# A nanobody against a SiaC family protein, side chain by side chain

The target is a SiaC family regulatory phosphoprotein domain-containing protein from Chloracidobacterium, and the sequence used here may be just one domain of it. The binding site is mostly helical and rich in acidic residues, with a few lysines and hydrophobic side chains among them.

Target sequence: MQTLYIEKTKATPRIAFDAATGILNMEGDSYPENAMHFYQPVLDWLSLYLIESFTPITLNFRLDYFNTSSSKCIITILEMVEHAVKAGRTVTLNWHYYEDDDDMREHGEEFAEDFSIPFKFVAIPS

Starting nanobody sequence: QVQLQESGGGLVQAGGSLRLSCTTSGFTFSIYRISWFRQAPGEEREFVGRIRLRDGDTRYADSVKGRFTISRDNAKNTFYLQMNSLKTEDTAVYYCAAFDYRIFQRYWGQGTQVTVSS

Structure prediction before any mutation:
Amino acid sequence: MQTLYIEKTKATPRIAFDAATGILNMEGDSYPENAMHFYQPVLDWLSLYLIESFTPITLNFRLDYFNTSSSKCIITILEMVEHAVKAGRTVTLNWHYYEDDDDMREHGEEFAEDFSIPFKFVAIPS
Amino acid sequence: QVQLQESGGGLVQAGGSLRLSCTTSGFTFSIYRISWFRQAPGEEREFVGRIRLRDGDTRYADSVKGRFTISRDNAKNTFYLQMNSLKTEDTAVYYCAAFDYRIFQRYWGQGTQVTVSS
Repeated sequence: MQTLYIEKTKATPRIAFDAATGILNMEGDSYPENAMHFYQPVLDWLSLYLIESFTPITLNFRLDYFNTSSSKCIITILEMVEHAVKAGRTVTLNWHYYEDDDDMREHGEEFAEDFSIPFKFVAIPS
Repeated sequence: QVQLQESGGGLVQAGGSLRLSCTTSGFTFSIYRISWFRQAPGEEREFVGRIRLRDGDTRYADSVKGRFTISRDNAKNTFYLQMNSLKTEDTAVYYCAAFDYRIFQRYWGQGTQVTVSS
């Protein structure tokens, strides 16, 4: 299964999902005009990956900002990963936030309360 | 307007049971979960458990697991916290809270006092 790579833009995050290592990276800003069109390839890749591989997953989020339509797509990603965790898959989610970004930290804490996925909170120096 | 109101608190002897209610109004479908928290005097607010509205999945803090159960009554817009085998350390003000993923806002009830006597 090939790596999913999507180049970062001003309005969309960089996507680097590597099936061989289980390292799934998402970073940058997310406010696309059509969130589903941007995220559909990500959801399709992840759906196939979770069926074909049982490698431990390291999911890294380093988002500077995301809007409401992006949060719905992020929730869908987390639902898929939660299902795999409940089926016995080893997953770690690293939620990165700048030390002075209380809002981004709180967003990660809200997701961690909602999803049965192991979260680690990683403070980045400002 | 999203509103939550707790009720059913009171005085109960250790080993006893109590059921709290969280009556809700003004919910939109972007409200994703109902959580129960508690706060003893001089302590930080502590997570007790949550029920996810989409699928009914529940999760509990280790300190209450096996003794407390969260449920809902869709017909009455009411959520319950059933507390069994109560201990004196369960004494606290209990709050229900709703979380809205669209605006990343949490709404709190006013709280209801639970006192467990030995």

Residues are numbered sequentially along each chain, so the nanobody's numbers do not follow an antibody scheme. One stretch of the target's site includes Phe66, Thr68, Lys72, Ile75, Glu79, Glu82 and Lys86. Another runs from His107 to Ser116 and holds three closely spaced acids: Glu110, Glu113 and Asp114. The nanobody meets this surface with all three binding loops (CDR1, CDR2 and CDR3) and a little of its framework.

Each candidate carries one replacement in the nanobody and is compared with the reference, the best design up to that point. All structures and binding effects here are model predictions, and experiments might show something different.

## The loops around the target's acidic cluster

Replacing Arg50 with Ser in CDR2 has a strongly negative predicted effect. In the starting design, the arginine hydrogen-bonds to the backbone of the target's Glu113 and Asp114. With serine, the model cannot place the nanobody reliably, so there are no new contacts to inspect. Serine is probably too short to span the same gap.

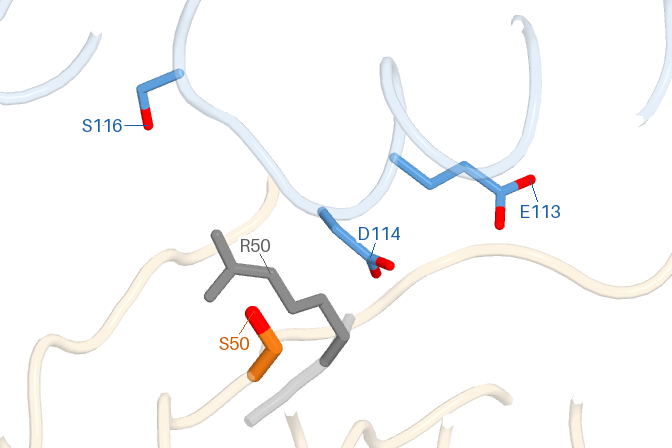
Arg50 to Ser near target Glu113, Asp114 and Ser116, with the old side chain in gray, the new one in orange and target residues in blue. Here and below, any dashes link polar atoms that lie close in one sampled model; the text counts only contacts that most of the models share.

For Ser35 to Lys in CDR1, the predicted effect is negative. Serine makes a hydrogen bond to the target's Glu113, while the lysine candidate has no dependable binding geometry. A positive charge might seem a natural partner for glutamate, but a spot that a short hydroxyl already reaches may have no room for lysine.

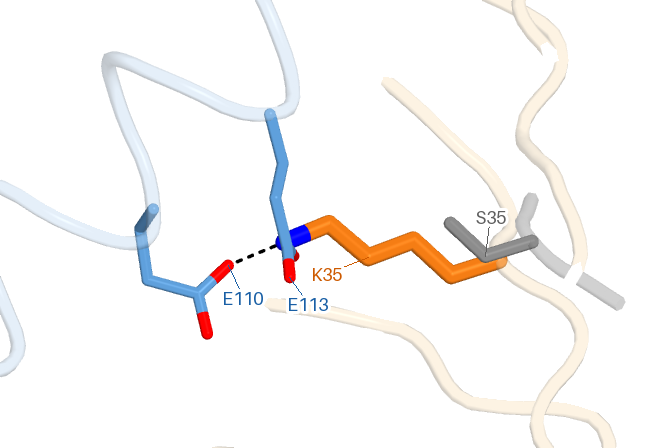
Ser35 to Lys, with target Glu110 and Glu113.

Phe104 to Leu, in CDR3, also comes out negative in the prediction. The phenylalanine rests against the target's Phe66, Ser71, His107 and Phe111, and with leucine the arrangement of the complex is uncertain. Three of those four partners have rings, which suggests that a broad aromatic face suits the patch better than a smaller, branched hydrophobe.

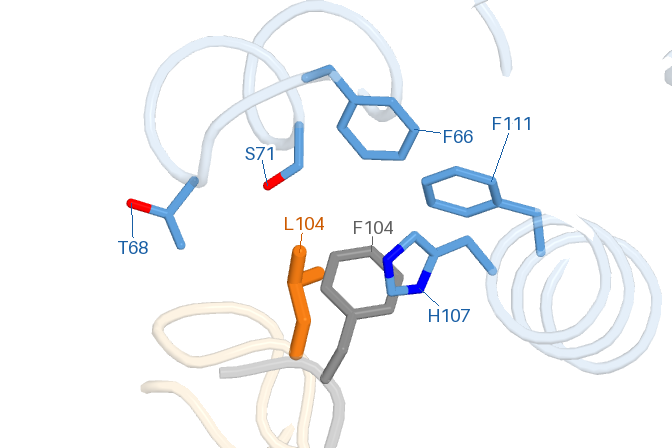
Phe104 to Leu among target Phe66, Thr68, Ser71, His107 and Phe111.

Changing Arg52 to Ile in CDR2 brings a large negative predicted effect. Although it sits near the like charge of target Lys86, the arginine forms a salt bridge with target Glu82 and a hydrogen bond to the backbone of target Asp114. An isoleucine side chain can make neither, which may be why no convincing complex emerges.

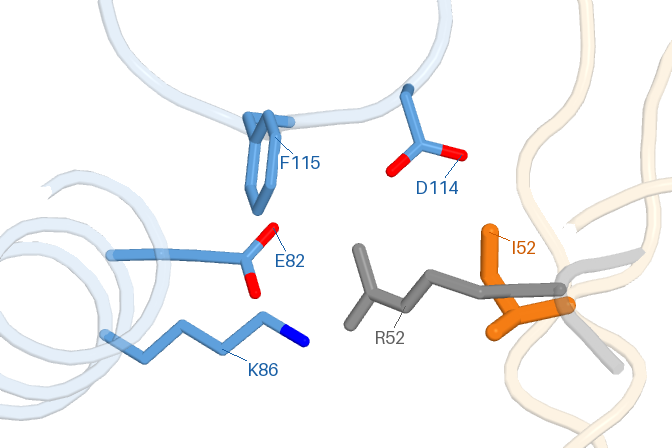
Arg52 to Ile, laid onto the earlier design's pose, with target Glu82, Lys86, Asp114 and Phe115.

With Arg50 to Asn, the predicted effect is strongly negative. The nanobody's placement is unresolved, leaving no evidence that asparagine takes over the bonds to the target's backbone at Glu113 and Asp114. Both asparagine and serine can donate hydrogen bonds, so the missing ingredient is likely arginine's reach, its charge or both.

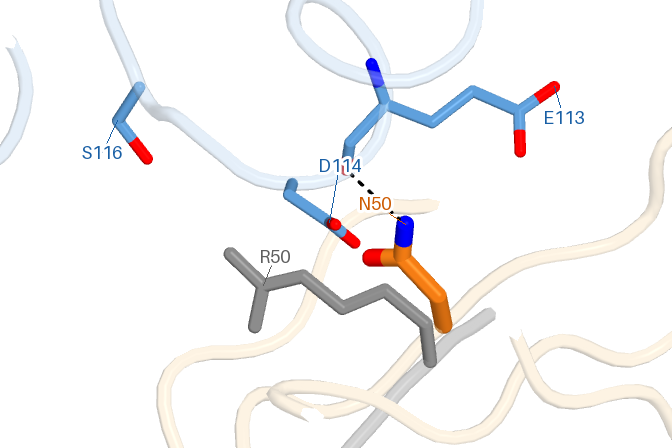
Arg50 to Asn beside target Glu113, Asp114 and Ser116.

Arg33 to Tyr in CDR1 is predicted to have a large negative effect. This arginine forms salt bridges with the target's Glu110, Glu113 and Asp114, lies against the latter two and hydrogen-bonds to the backbone of the first. The tyrosine candidate yields no trustworthy structure of the pair. A neutral ring presumably cannot stand in for a positive charge shared among three acids.

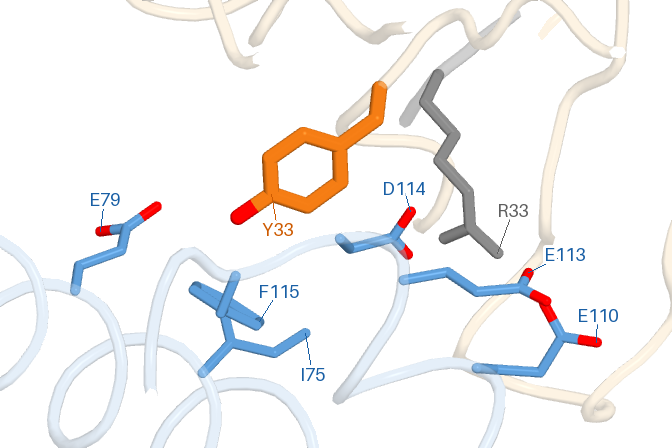
Arg33 to Tyr, with target residues including Glu110, Glu113 and Asp114.

## CDR2 and the helix bearing target Glu79 and Glu82

The predicted effect of Arg52 to Lys is strongly negative. The charge is preserved, yet the model no longer settles on a way for the proteins to meet. Arginine's flat guanidinium group donates hydrogen bonds in several directions, and lysine's single amino group may be unable to serve both target Glu82 and the backbone of target Asp114.

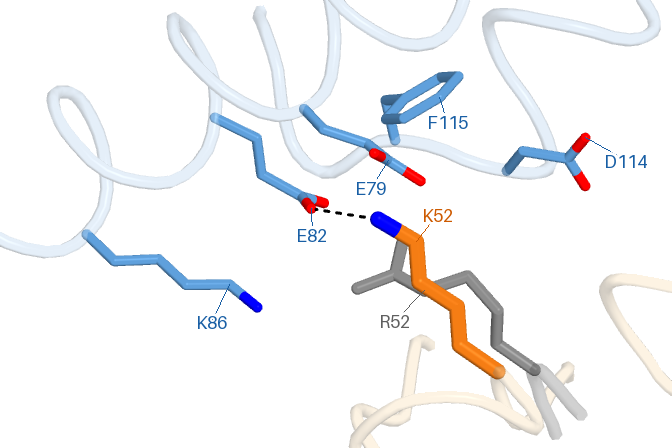
Arg52 to Lys near target Glu79, Glu82, Lys86, Asp114 and Phe115.

Arg54 to Ser, also in CDR2, has a positive predicted effect. The arginine lies against the target's Glu79 and forms a salt bridge with it, whereas serine meets the same residue with a hydrogen bond. Elsewhere, the nanobody's Tyr32 gains contact with target Phe115, and its Phe104 loses contact with target Ser71. A compact polar residue may let the loop sit more comfortably, outweighing the lost salt bridge. This candidate becomes the reference, and Ser54 is carried forward.

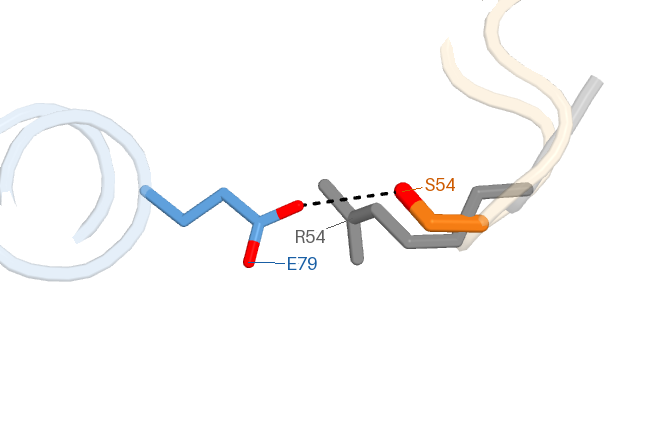
Arg54 to Ser next to target Glu79.

## Packing and charge across the three loops

Swapping Arg102 to Thr in CDR3 is about neutral in the prediction, so the reference keeps arginine. Both residues touch the target's Thr68 and hydrogen-bond to it through their own backbone. Such a bond needs no particular side chain, which could explain the tolerance.

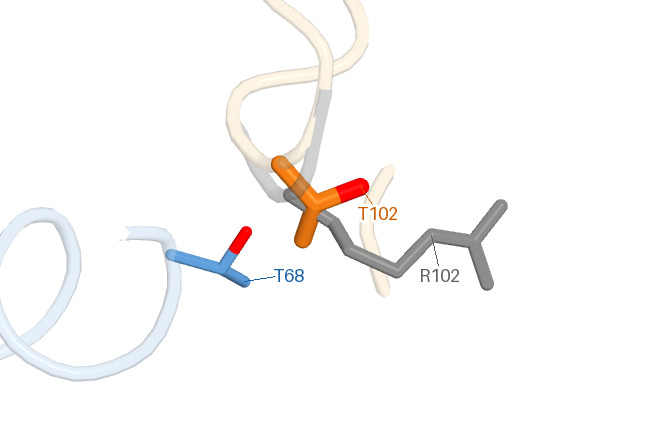
Arg102 to Thr next to target Thr68.

A large negative effect is predicted for Phe99 to Arg in CDR3. The phenylalanine leans on the target's Glu110, and with arginine the binding mode becomes unclear. Glutamate has a nonpolar stem as well as a charged tip, and this position appears to benefit more from a ring's packing than from an opposite charge.

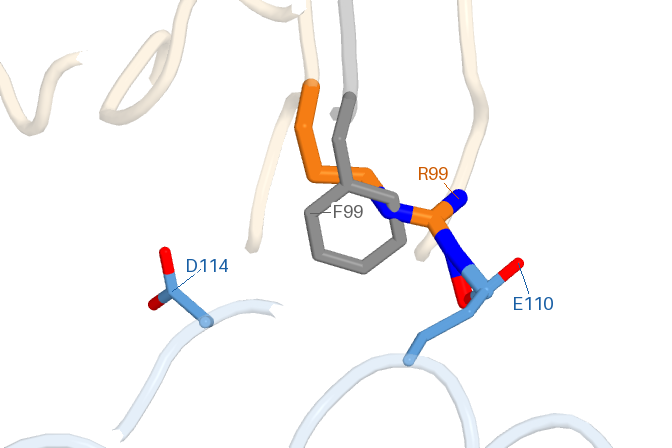
Phe99 to Arg, with target Glu110 and Asp114.

Lengthening Asp57 to Glu in CDR2 gives a negative predicted effect. Either acid forms a salt bridge with the target's Lys86 while lying near the like charge of its Glu82. The contacts are the same and do not explain the difference. Asp57 stays.

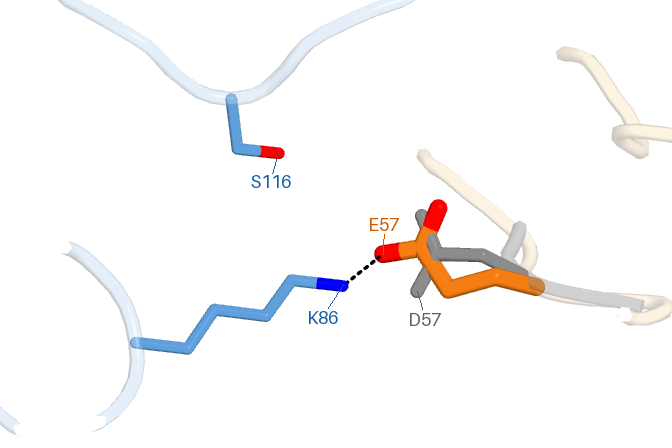
Asp57 to Glu near target Lys86 and Ser116.

For Tyr32 to Ala in CDR1, the predicted effect is roughly neutral. Tyrosine touches the target's Ile75, Asp114 and Phe115 and hydrogen-bonds to its Glu79. Alanine keeps no consistent contact, although the nanobody's Phe104 regains target Ser71. A residue can apparently look well connected while adding little net benefit. The reference retains Tyr32.

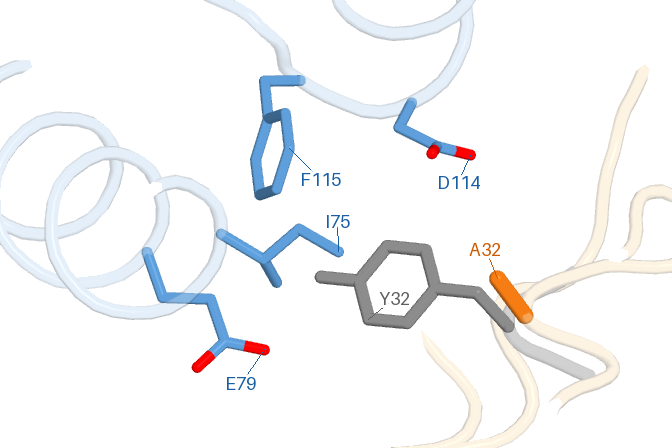
Tyr32 to Ala among target Ile75, Glu79, Asp114 and Phe115.

## CDR3 between target Thr68 and Glu110

Arg102 to Asp reverses a charge, and its predicted effect is positive. The backbone hydrogen bond and packing with target Thr68 persist, and the changes appear next door. The nanobody's Tyr101 gives up contact with target Lys72, but now touches target Phe111 and hydrogen-bonds to target Asp114 and the backbone of target Glu110. A small acid may suit the neighborhood of that lysine and help the loop seat its tyrosine. The new reference carries both Ser54 and Asp102.

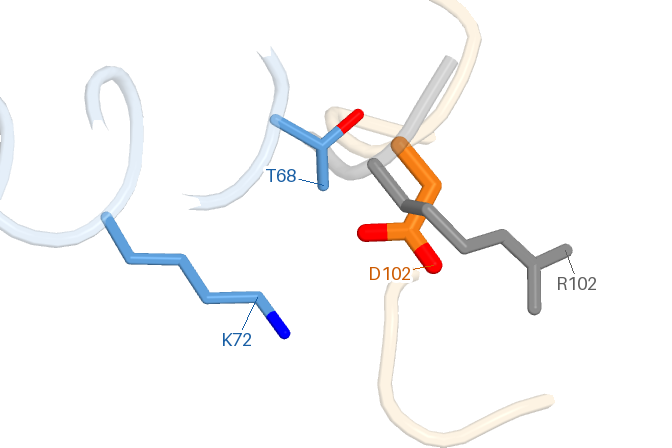
Arg102 to Asp, with target Thr68 and Lys72.

Taking Asp102 to Trp has a strongly negative predicted effect, so aspartate remains. Tryptophan keeps both interactions with target Thr68, but the nanobody's Tyr101 loses its bond to the backbone of target Glu110. Losing the acid is unlikely to be the whole story, and length alone is a poor guide, since arginine and threonine fare alike here. The rigid double ring may disturb the loop.

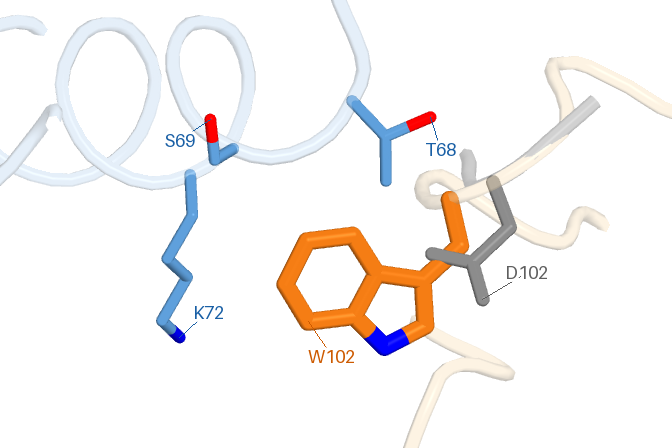
Asp102 to Trp beside target Thr68, Ser69 and Lys72.

The prediction for Phe99 to Tyr is a positive effect. Tyrosine preserves the ring's packing against target Glu110, and its hydroxyl has no evident bonding partner on the target. Further along the loop, the nanobody's Phe104 gains target Asn67 and Thr68 and loses target Phe111, while its Asp102 stops resting on Thr68. The benefit may therefore come indirectly, through a shift in CDR3. Tyr99 joins Ser54 and Asp102 in the reference.

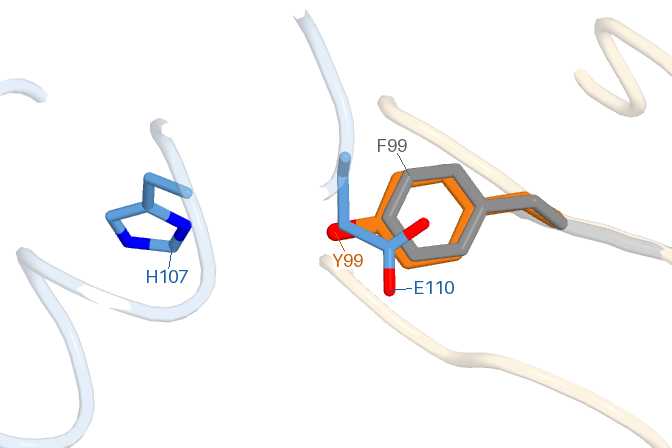
Phe99 to Tyr near target His107 and Glu110.

## CDR2 between target Glu82 and Asp114

Replacing Arg52 with His produces a large negative predicted effect, and the reference is unchanged. Histidine keeps the hydrogen bond to the backbone of target Asp114 and adds one to its side chain, but the salt bridge to target Glu82 disappears. The nanobody's Arg59 gains contact with target Glu113, while its Tyr32 loses the bond to target Glu79 and the packing against target Asp114 and Phe115. Taken with isoleucine and lysine, this suggests that the position depends on arginine's combination of length, charge and bonding geometry.

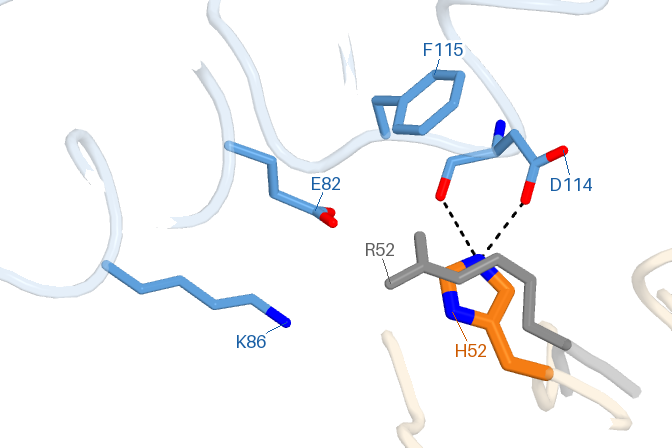
Arg52 to His, with target Glu82, Lys86, Asp114 and Phe115.

## The interface as a whole

The best design combines Arg54 to Ser, Arg102 to Asp and Phe99 to Tyr. Its predicted binding is far better than that of the starting nanobody, and its interface is modelled with confidence. In that structure, the nanobody's Asp102 forms a salt bridge with target Lys72, and its Phe104 touches target Phe66, Asn67, Thr68, Ser71 and His107. The bond from its Ser54 to target Glu79 is no longer evident.

Best design's sequence: QVQLQESGGGLVQAGGSLRLSCTTSGFTFSIYRISWFRQAPGEEREFVGRIRLSDGDTRYADSVKGRFTISRDNAKNTFYLQMNSLKTEDTAVYYCAAYDYDIFQRYWGQGTQVTVSS

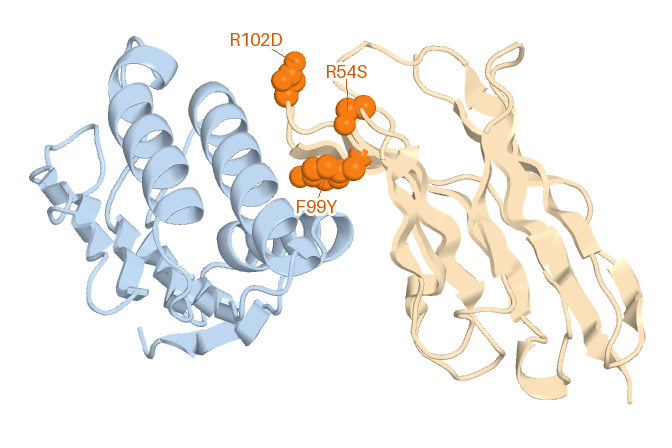
The whole complex, with the target in pale blue, the nanobody in pale orange and the side chains that differ from the start as orange spheres.

For this target, the predictions favor a binder anchored by arginines: Arg33 in the acidic cluster, Arg50 on the target backbone at Glu113 and Asp114, and Arg52 between target Glu82 and Asp114. In CDR3 they favor aromatic rings, with Tyr99 against target Glu110 and Phe104 on the patch around target Phe66 and His107. The nanobody's Tyr101 is also closely engaged, though no candidate tests it. Short polar side chains are preferred at binder positions 35, 54, 57 and 102, with serine at the first two and aspartate at the other two, facing target lysines. Position 32 tolerates either tyrosine or alanine.

The predictions argue against replacing the anchoring arginines, trading the rings at 99 and 104 for nonaromatic side chains, lengthening the acid at 57 or putting a bulky ring at 102. They also discourage adding positive charge simply because the site is acidic: at binder positions 35, 54, 99 and 102, a neutral or acidic residue is predicted to do better than the basic one.